Engineer: The target is precorrin-2 dehydrogenase from Lachnospiraceae, and the site spans strands, loops and part of a helix. The binder is a 71-residue minibinder.

Target: MKKPFFPMFVDLSEKRIVIVGGGKVAARRACTLAAFASDILVASPEAEEEIHQLERDKVLKWYRGTYHESLLDKADIVLAATDDAALNEEVARCCRKRGILVNTSHKKELCDFYFPAVAIQGNVVAGITASGQDHAKARKAAGQIRLALKDLEKEDISTNE

Starting binder: SLEEEAERRGRIYRSLQNDYRSLNNMLKASLAHGGPEDKKRAVEYRAEIAETKAKIPEARRRFLRALRRAQ

Modelled complex:
């Protein structure tokens, strides 16, 4: 029986991240990563409005076009987040050949790491996963944890920090 | 403060470096595809690369000066 992945907090501030895909999954990933990383490239022919907004705010760059492997040059982390399983697998194969950490949205067996649901309150960060199998459950858990963190912060304020 | 100025200048310098690298990767992808729209985008990327590259030396100088002032 496979053991769950161990949670680690990684400094992404100097890492190059590439998201292949421009749909709702890619947009959620980009929005989450915006709080942690400063070098994000989204590659897709089309992109959700949230990605356009992040590009206008200079949080990320958007390559408007079909995927090409040159977009992965010197990437540290890649998210293959398209609705095209064959494309996601091609991206993962390229990453494995190059030694790049990859997450795919369609098949957990191809993932080097799970992308977590994240709760942030002040300087406290919680990352939640259901081992890559139940993203809705992870997001719901993150919501409950976020509320708990807000309650804890109120107690700290009342103790005269 | 002098420390805040140094941090701000560091972010500007690193952002230009990140942009330069990303734009070069995007240019390579456009050239590999080679369609009419890709060729149009390649022209735009080349212009952005040149503009970004031209800004890097001054951004580096201002960052290093801000670091010295913050000592």
């Amino acid at each position: 029986m496979k053991k769950p992945f161990f949670p680690m907090f990684v400094d992404l501030s100097e890492k190059r991240i590439v998201i292949v895909g421009g749909g709702k999954v890619a947009a959620r990933r980009a929005c989450t990563l915006a709080a942690f990383a400063s070098d994000i490239l989204v590659a897709s022919p089309e992109a959700e409005e949230e990605i356009h907004q992040l590009e206008r705010d200079k949080v990320l760059k958007w390559y408007r076009g079909t995927y090409h492997e040159s977009l992965l040059d010197k990437a540290d982390i890649v998210l293959a987040a398209t609705d095209d399983a064959a494309l996601n697998e091609e991206v993962a194969r390229c990453c494995r050949k190059r030694g790049i950490l990859v997450n795919t949205s369609h098949k957990k067996e191809l993932c080097d790491f799970y992308f977590p649901a994240v709760a942030i309150q002040g300087n406290v960060v919680a990352g939640i996963t259901a081992s890559g199998q139940d993203h809705a459950k992870a997001r719901k858990a993150a919501g409950q944890i976020r509320l708990a963190l807000k309650d804890l912060e109120k107690e700290d304020i009342s103790t005269n920090e | 403060s002098l420390e805040e100025e140094a941090e701000r200048r560091g972010r500007i310098y690193r952002s230009l470096q990140n942009d330069y690298r990303s734009l070069n990767n995007m240019l390579k992808a456009s050239l590999a595809h080679g369609g009419p729209e890709d060729k149009k985008r390649a022209v735009e990327y080349r212009a952005e690369i040149a503009e970004t590259k031209a800004k890097i030396p001054e951004a580096r100088r201002r960052f290093l000066r801000a670091l010295r002032r913050a000592q």

Analyst: Every structure and binding effect here is computed, not measured. Each round makes swaps in the binder and is compared with the reference, the best design so far.

Engineer: Is the R14K/D19W/K28S/S30Y variant a stronger binder?

Analyst: No, it's predicted to be far weaker. Binder R14, D19 and K28 form salt bridges with target E14, K61 and D73. Tryptophan and serine can't keep the last two, which may explain why the variant has no reliable placement.

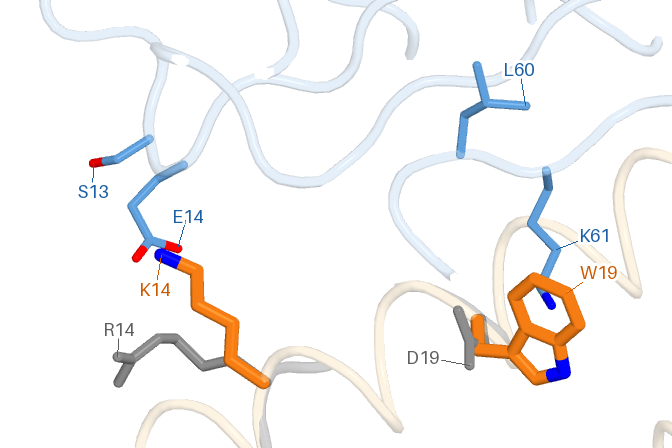
D19W and R14K overlaid on the reference pose near target E14 and K61, with old side chains gray, new ones orange and target residues blue. These views use one predicted model apiece and draw its polar contacts as dashes; some don't hold up in repeat predictions, and the text doesn't count them.

Engineer: I'm worried H33F/R41W might wreck binding. Should I be?

Analyst: Yes, binding is predicted to worsen sharply, with no clear docking position. Binder H33 and R41 hydrogen-bond to the target backbone at T66 and R64, and the bulky aromatic replacements probably lose those bonds.

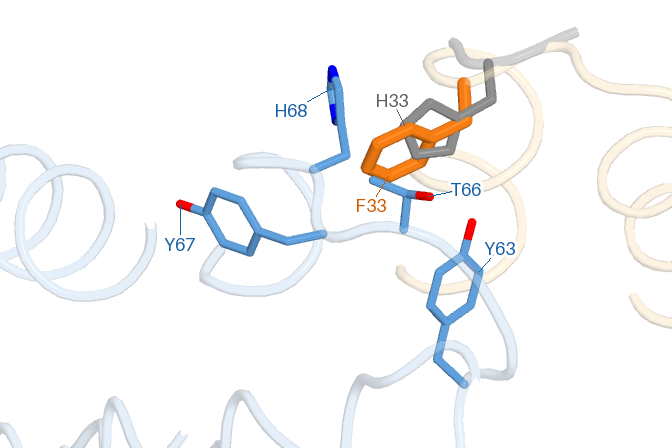
H33F overlaid on the reference pose near target T66 and Y67.

Engineer: Would M26R/K28R hurt the binder's grip?

Analyst: Yes, the modelled grip weakens greatly, and the pose is uncertain. Binder M26 rests against target L41 and Y63. Burying a charge in that hydrophobic patch is probably costly, though neither swap is tested alone.

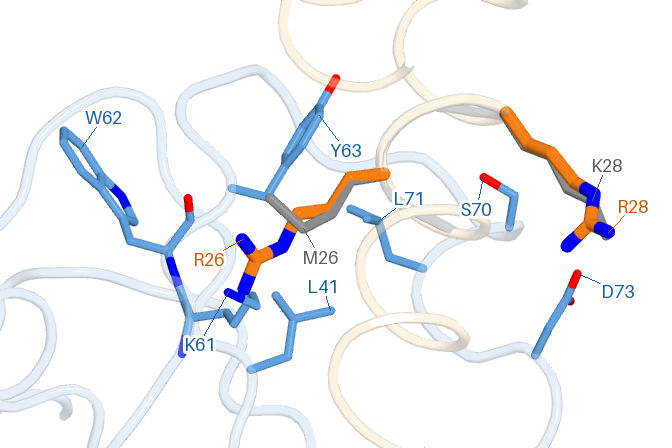
M26R and K28R overlaid on the reference pose near target L41, Y63 and D73.

Engineer: Does K28Q/R41M weaken the interaction?

Analyst: Yes, the predicted interaction weakens. Binder Q28 loses the salt bridge to target D73 and only grazes S70, while binder M41 loses the hydrogen bond to target R64's backbone. Removing the like charge beside R64 apparently doesn't compensate.

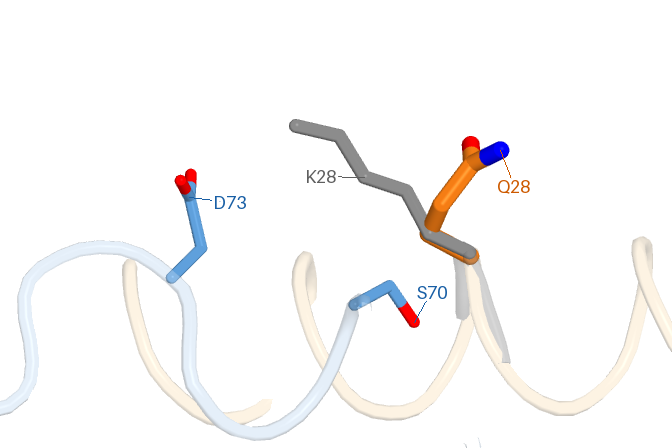
K28Q beside target S70 and D73.

Engineer: Would ordering R14H/R21E give me a better binder?

Analyst: No, the prediction is an equivalent binder, so the starting design remains the reference. Binder R21 sits beside positive target R16, whereas E21 forms salt bridges with target R16 and K74. But binder H14 loses the bridge to target E14, so gain and loss may cancel.

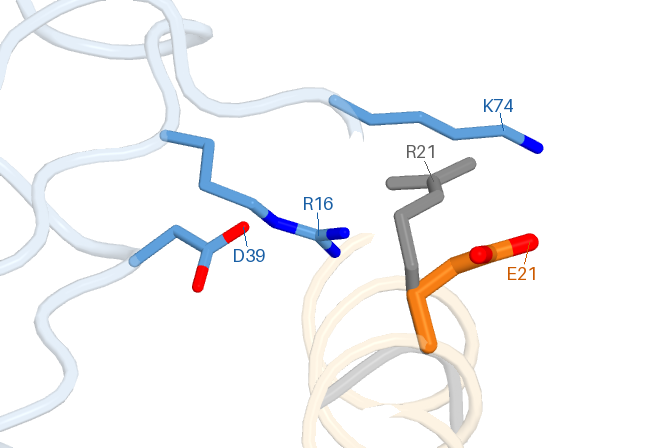
R21E beside target R16, D39 and K74.

Engineer: Is H33T/D38F a stronger binder?

Analyst: No, it's computed to be much weaker, without a dependable pose. Threonine may be too short to reach target T66's backbone as histidine does. Binder D38 only brushes target Y63, so its contacts say little about the phenylalanine.

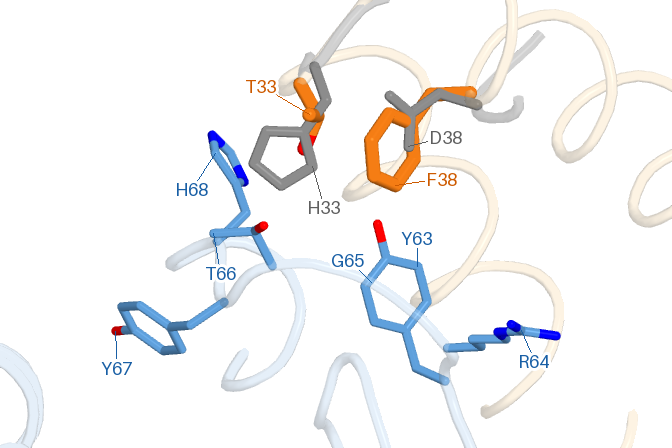
H33T and D38F overlaid on the reference pose near target Y63 and T66.

Engineer: Should I worry that S22A/M26Y might wreck binding?

Analyst: Yes, predicted binding falls steeply. Binder A22 loses serine's faint contacts, while Y26 keeps target L41 and Y63 and adds L71. Binder R21 gains contacts, but the bridge to target E14 and packing against D39 and K61 disappear. The larger ring may be displacing the helix.

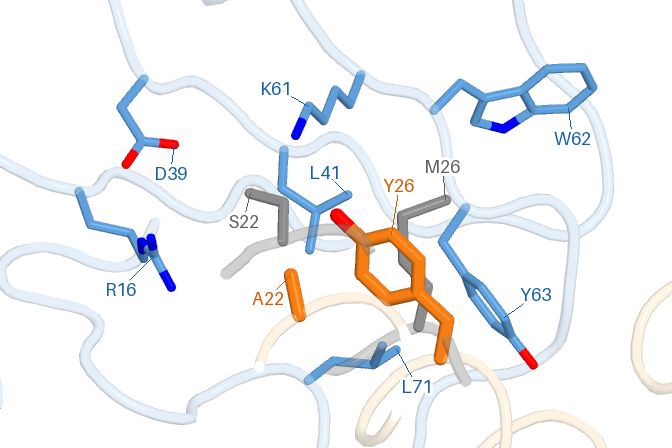
M26Y and S22A near target L41, Y63 and L71.

Engineer: Would D19G/Y45H loosen the grip?

Analyst: Yes, it's expected to loosen badly, leaving no settled pose. Binder D19 pairs with target K61, and binder Y45 lies against target Y63. Glycine removes the charge and may destabilize the helix, while histidine offers less packing surface.

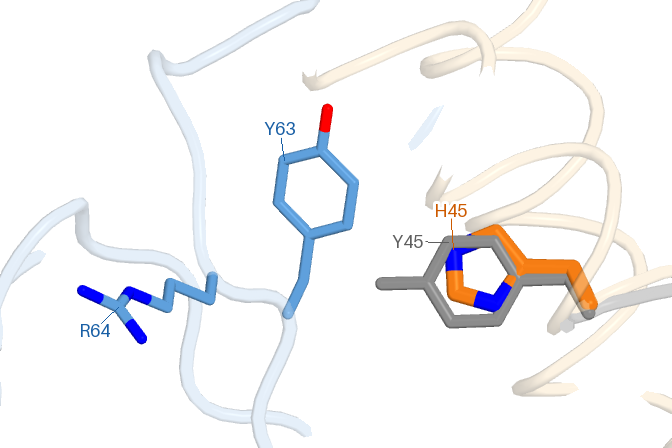
Y45H overlaid on the reference pose near target Y63 and R64.

Engineer: Does N18E/M26F/A29F/R41I weaken the interaction?

Analyst: Yes, severely in the prediction, which can't place this variant reliably. Binder A29 nestles among target Y63, H68 and L71, where phenylalanine probably won't fit. Binder E18 would also face negative target D39. Any of the four swaps could contribute.

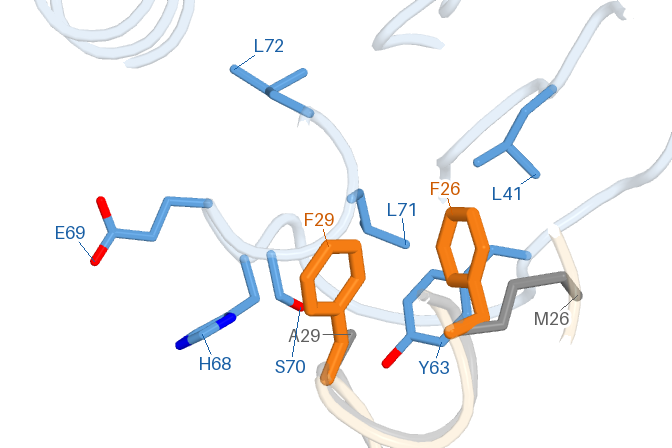
A29F and M26F overlaid on the reference pose near target L41, Y63, H68 and L71.

Engineer: Would N18K/N25Q/A32Y/H33L be a better binder to order?

Analyst: No, it's predicted to be far worse, with its position unresolved. Binder N25, A32 and H33 meet target D73, H68 and T66, respectively. Tyrosine may crowd that surface, and leucine's side chain can't replace histidine's hydrogen bond.

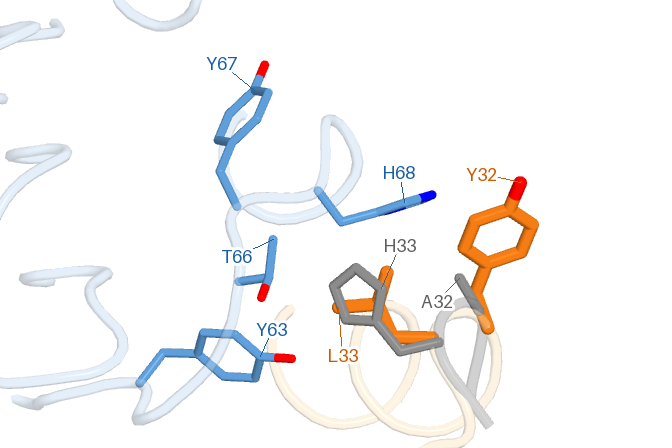
H33L and A32Y overlaid on the reference pose near target T66 and H68.

Engineer: Does N25F/R41D bind more strongly?

Analyst: No, modelled binding is far weaker, and no convincing pose emerges. Binder N25 and R41 hydrogen-bond to the target backbone at D73 and R64. Both bonds are probably lost, and an acid near R64 doesn't rescue the pair.

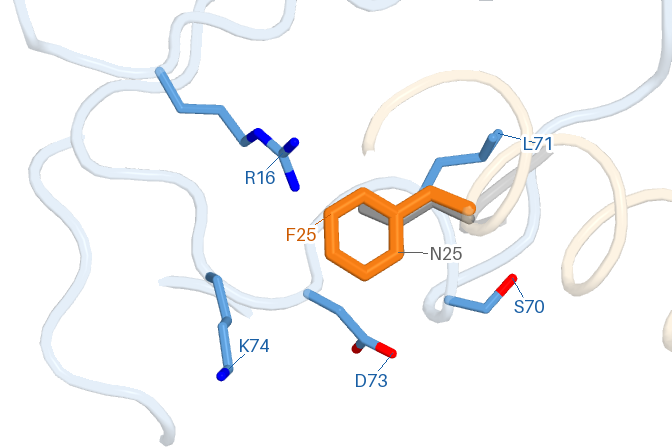
N25F overlaid on the reference pose near target S70 and D73.

Engineer: I'm worried R11M/S15R might spoil binding. Should I be?

Analyst: No, it's predicted to enhance binding, and it becomes the reference. Neither old residue holds a steady target contact, nor does M11. Binder R15 just skims target K58, and binder R14 loses its bridge to target E14. The contacts don't explain this gain.

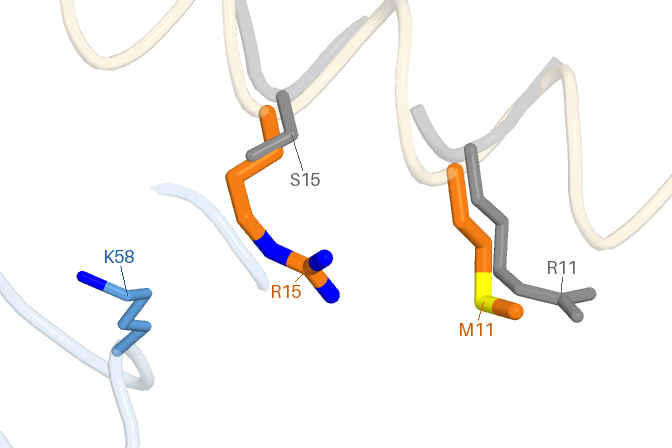
S15R and R11M with target K58.

Engineer: Would R15K/N18R hurt the grip?

Analyst: Yes, the computed grip weakens, so the reference stands. Binder K15 gains a hydrogen bond to target S38's backbone. Binder R18 forms salt bridges with target E14 and D39, where asparagine simply lay against D39. These added contacts leave the decline unexplained.

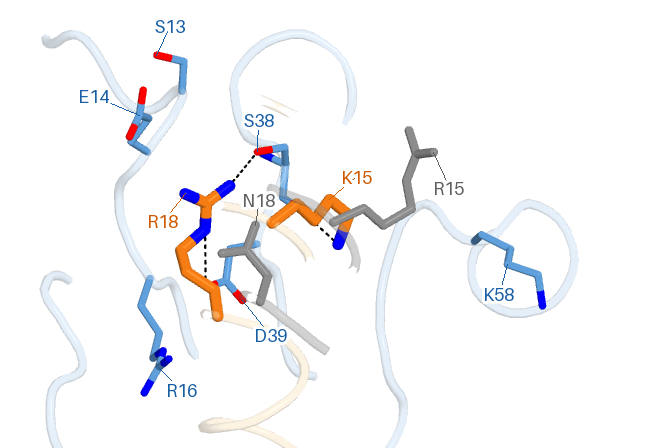
N18R and R15K near target E14, S38 and D39.

Engineer: Does R21E/S22T weaken the interaction?

Analyst: No, the predicted interaction tightens, and both swaps carry forward. Binder E21 gives up arginine's bridge to target D39 but replaces repulsion from target R16 with bridges to R16 and K74. Where serine made only glancing contacts, binder T22 hydrogen-bonds to target R16 and leans on L41. Binder R14 also regains target E14. Charge matching and fuller packing may both help.

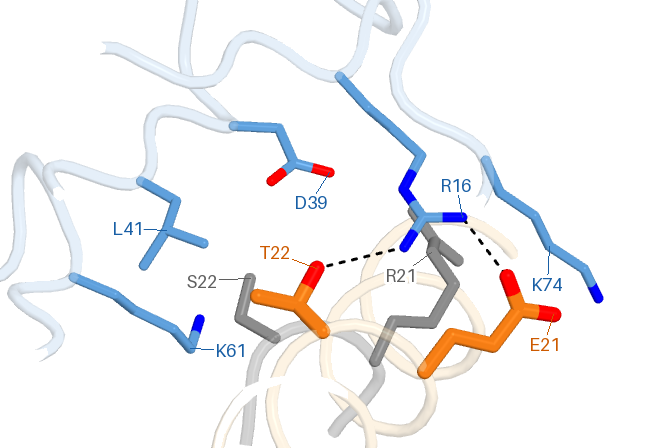
S22T and R21E near target R16, L41 and K74.

Engineer: Would ordering M11A/R14N/D19V/T22A improve on what I have now?

Analyst: No, expect a far worse binder, with no trustworthy pose. In the reference, binder M11 and R14 engage target E14, binder D19 pairs with target K61, and binder T22 meets target R16 and L41. Smaller or uncharged replacements probably strip away that support.

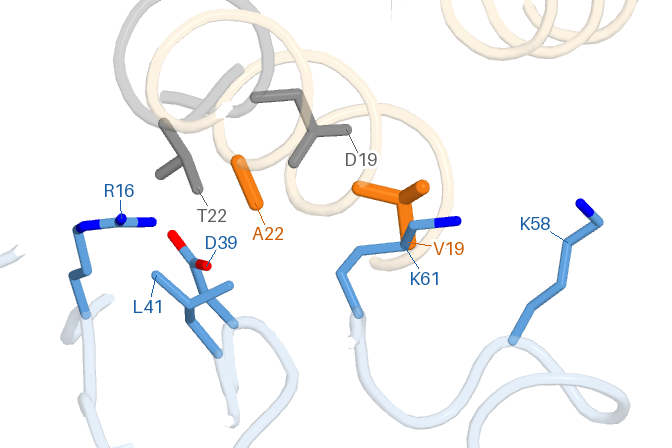
T22A and D19V near target R16, L41 and K61.

Engineer: Is N18R/E21D/L23Y/K28R a stronger binder?

Analyst: Yes, it's predicted to be stronger, and it becomes the reference. Binder R18 adds salt bridges to target E14 and D39, while binder D21 keeps those to target R16 and K74. Binder Y23 lies against target K61 as leucine did, and binder R28 pairs with target D73 where lysine rested on S70. Binder T22 loses its hydrogen bond. The added bridges may help, but N18R and K28R also appear in losing variants, so no single swap earns the credit.

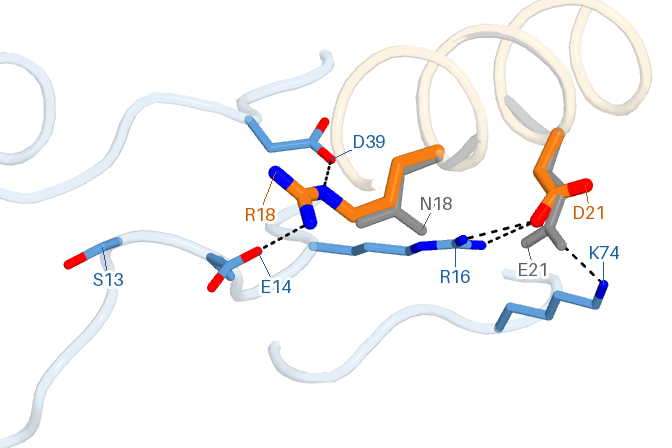
N18R and E21D near target E14, R16, D39 and K74.

Engineer: Which design is best overall?

Analyst: That one, carrying R11M/S15R/N18R/R21D/S22T/L23Y/K28R. It's predicted to bind far better than the start, with a confidently modelled interface.

Final binder: SLEEEAERRGMIYRRLQRDYDTYNNMLRASLAHGGPEDKKRAVEYRAEIAETKAKIPEARRRFLRALRRAQ

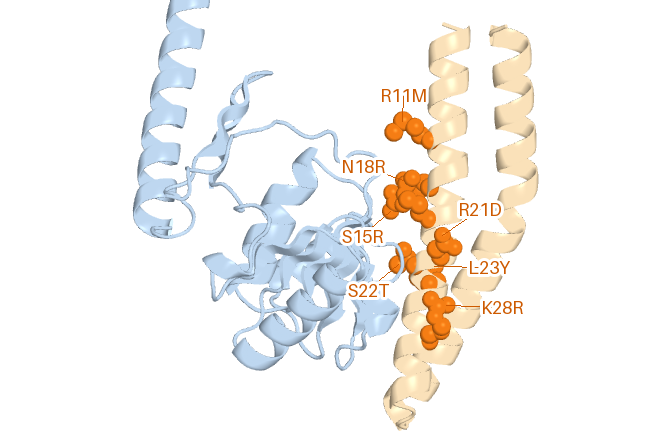
The final complex, with the target pale blue, the binder pale orange and side chains changed from the start as orange spheres.

Engineer: What does this target want from a binder?

Analyst: The predictions favor a snug hydrophobic center: binder M26 against target L41 and Y63, supported by binder T22 and aromatic Y45, with small alanines at 29 and 32. They also favor polar N25 and H33, which hydrogen-bond to the target backbone.

Around that center, they favor complementary charges: binder arginines at 14 and 18 for target E14, with the latter also reaching D39, and a positive residue at 28 for target D73. Binder acids suit position 19, facing target K61, and position 21, facing target R16 and K74.

They disfavor charge or aromatic rings at binder position 26, bulk at 29 and 32, and replacing D19, N25, H33 or R41. Those cautions are inferred from combined swaps, and extra contacts alone don't guarantee better predicted binding.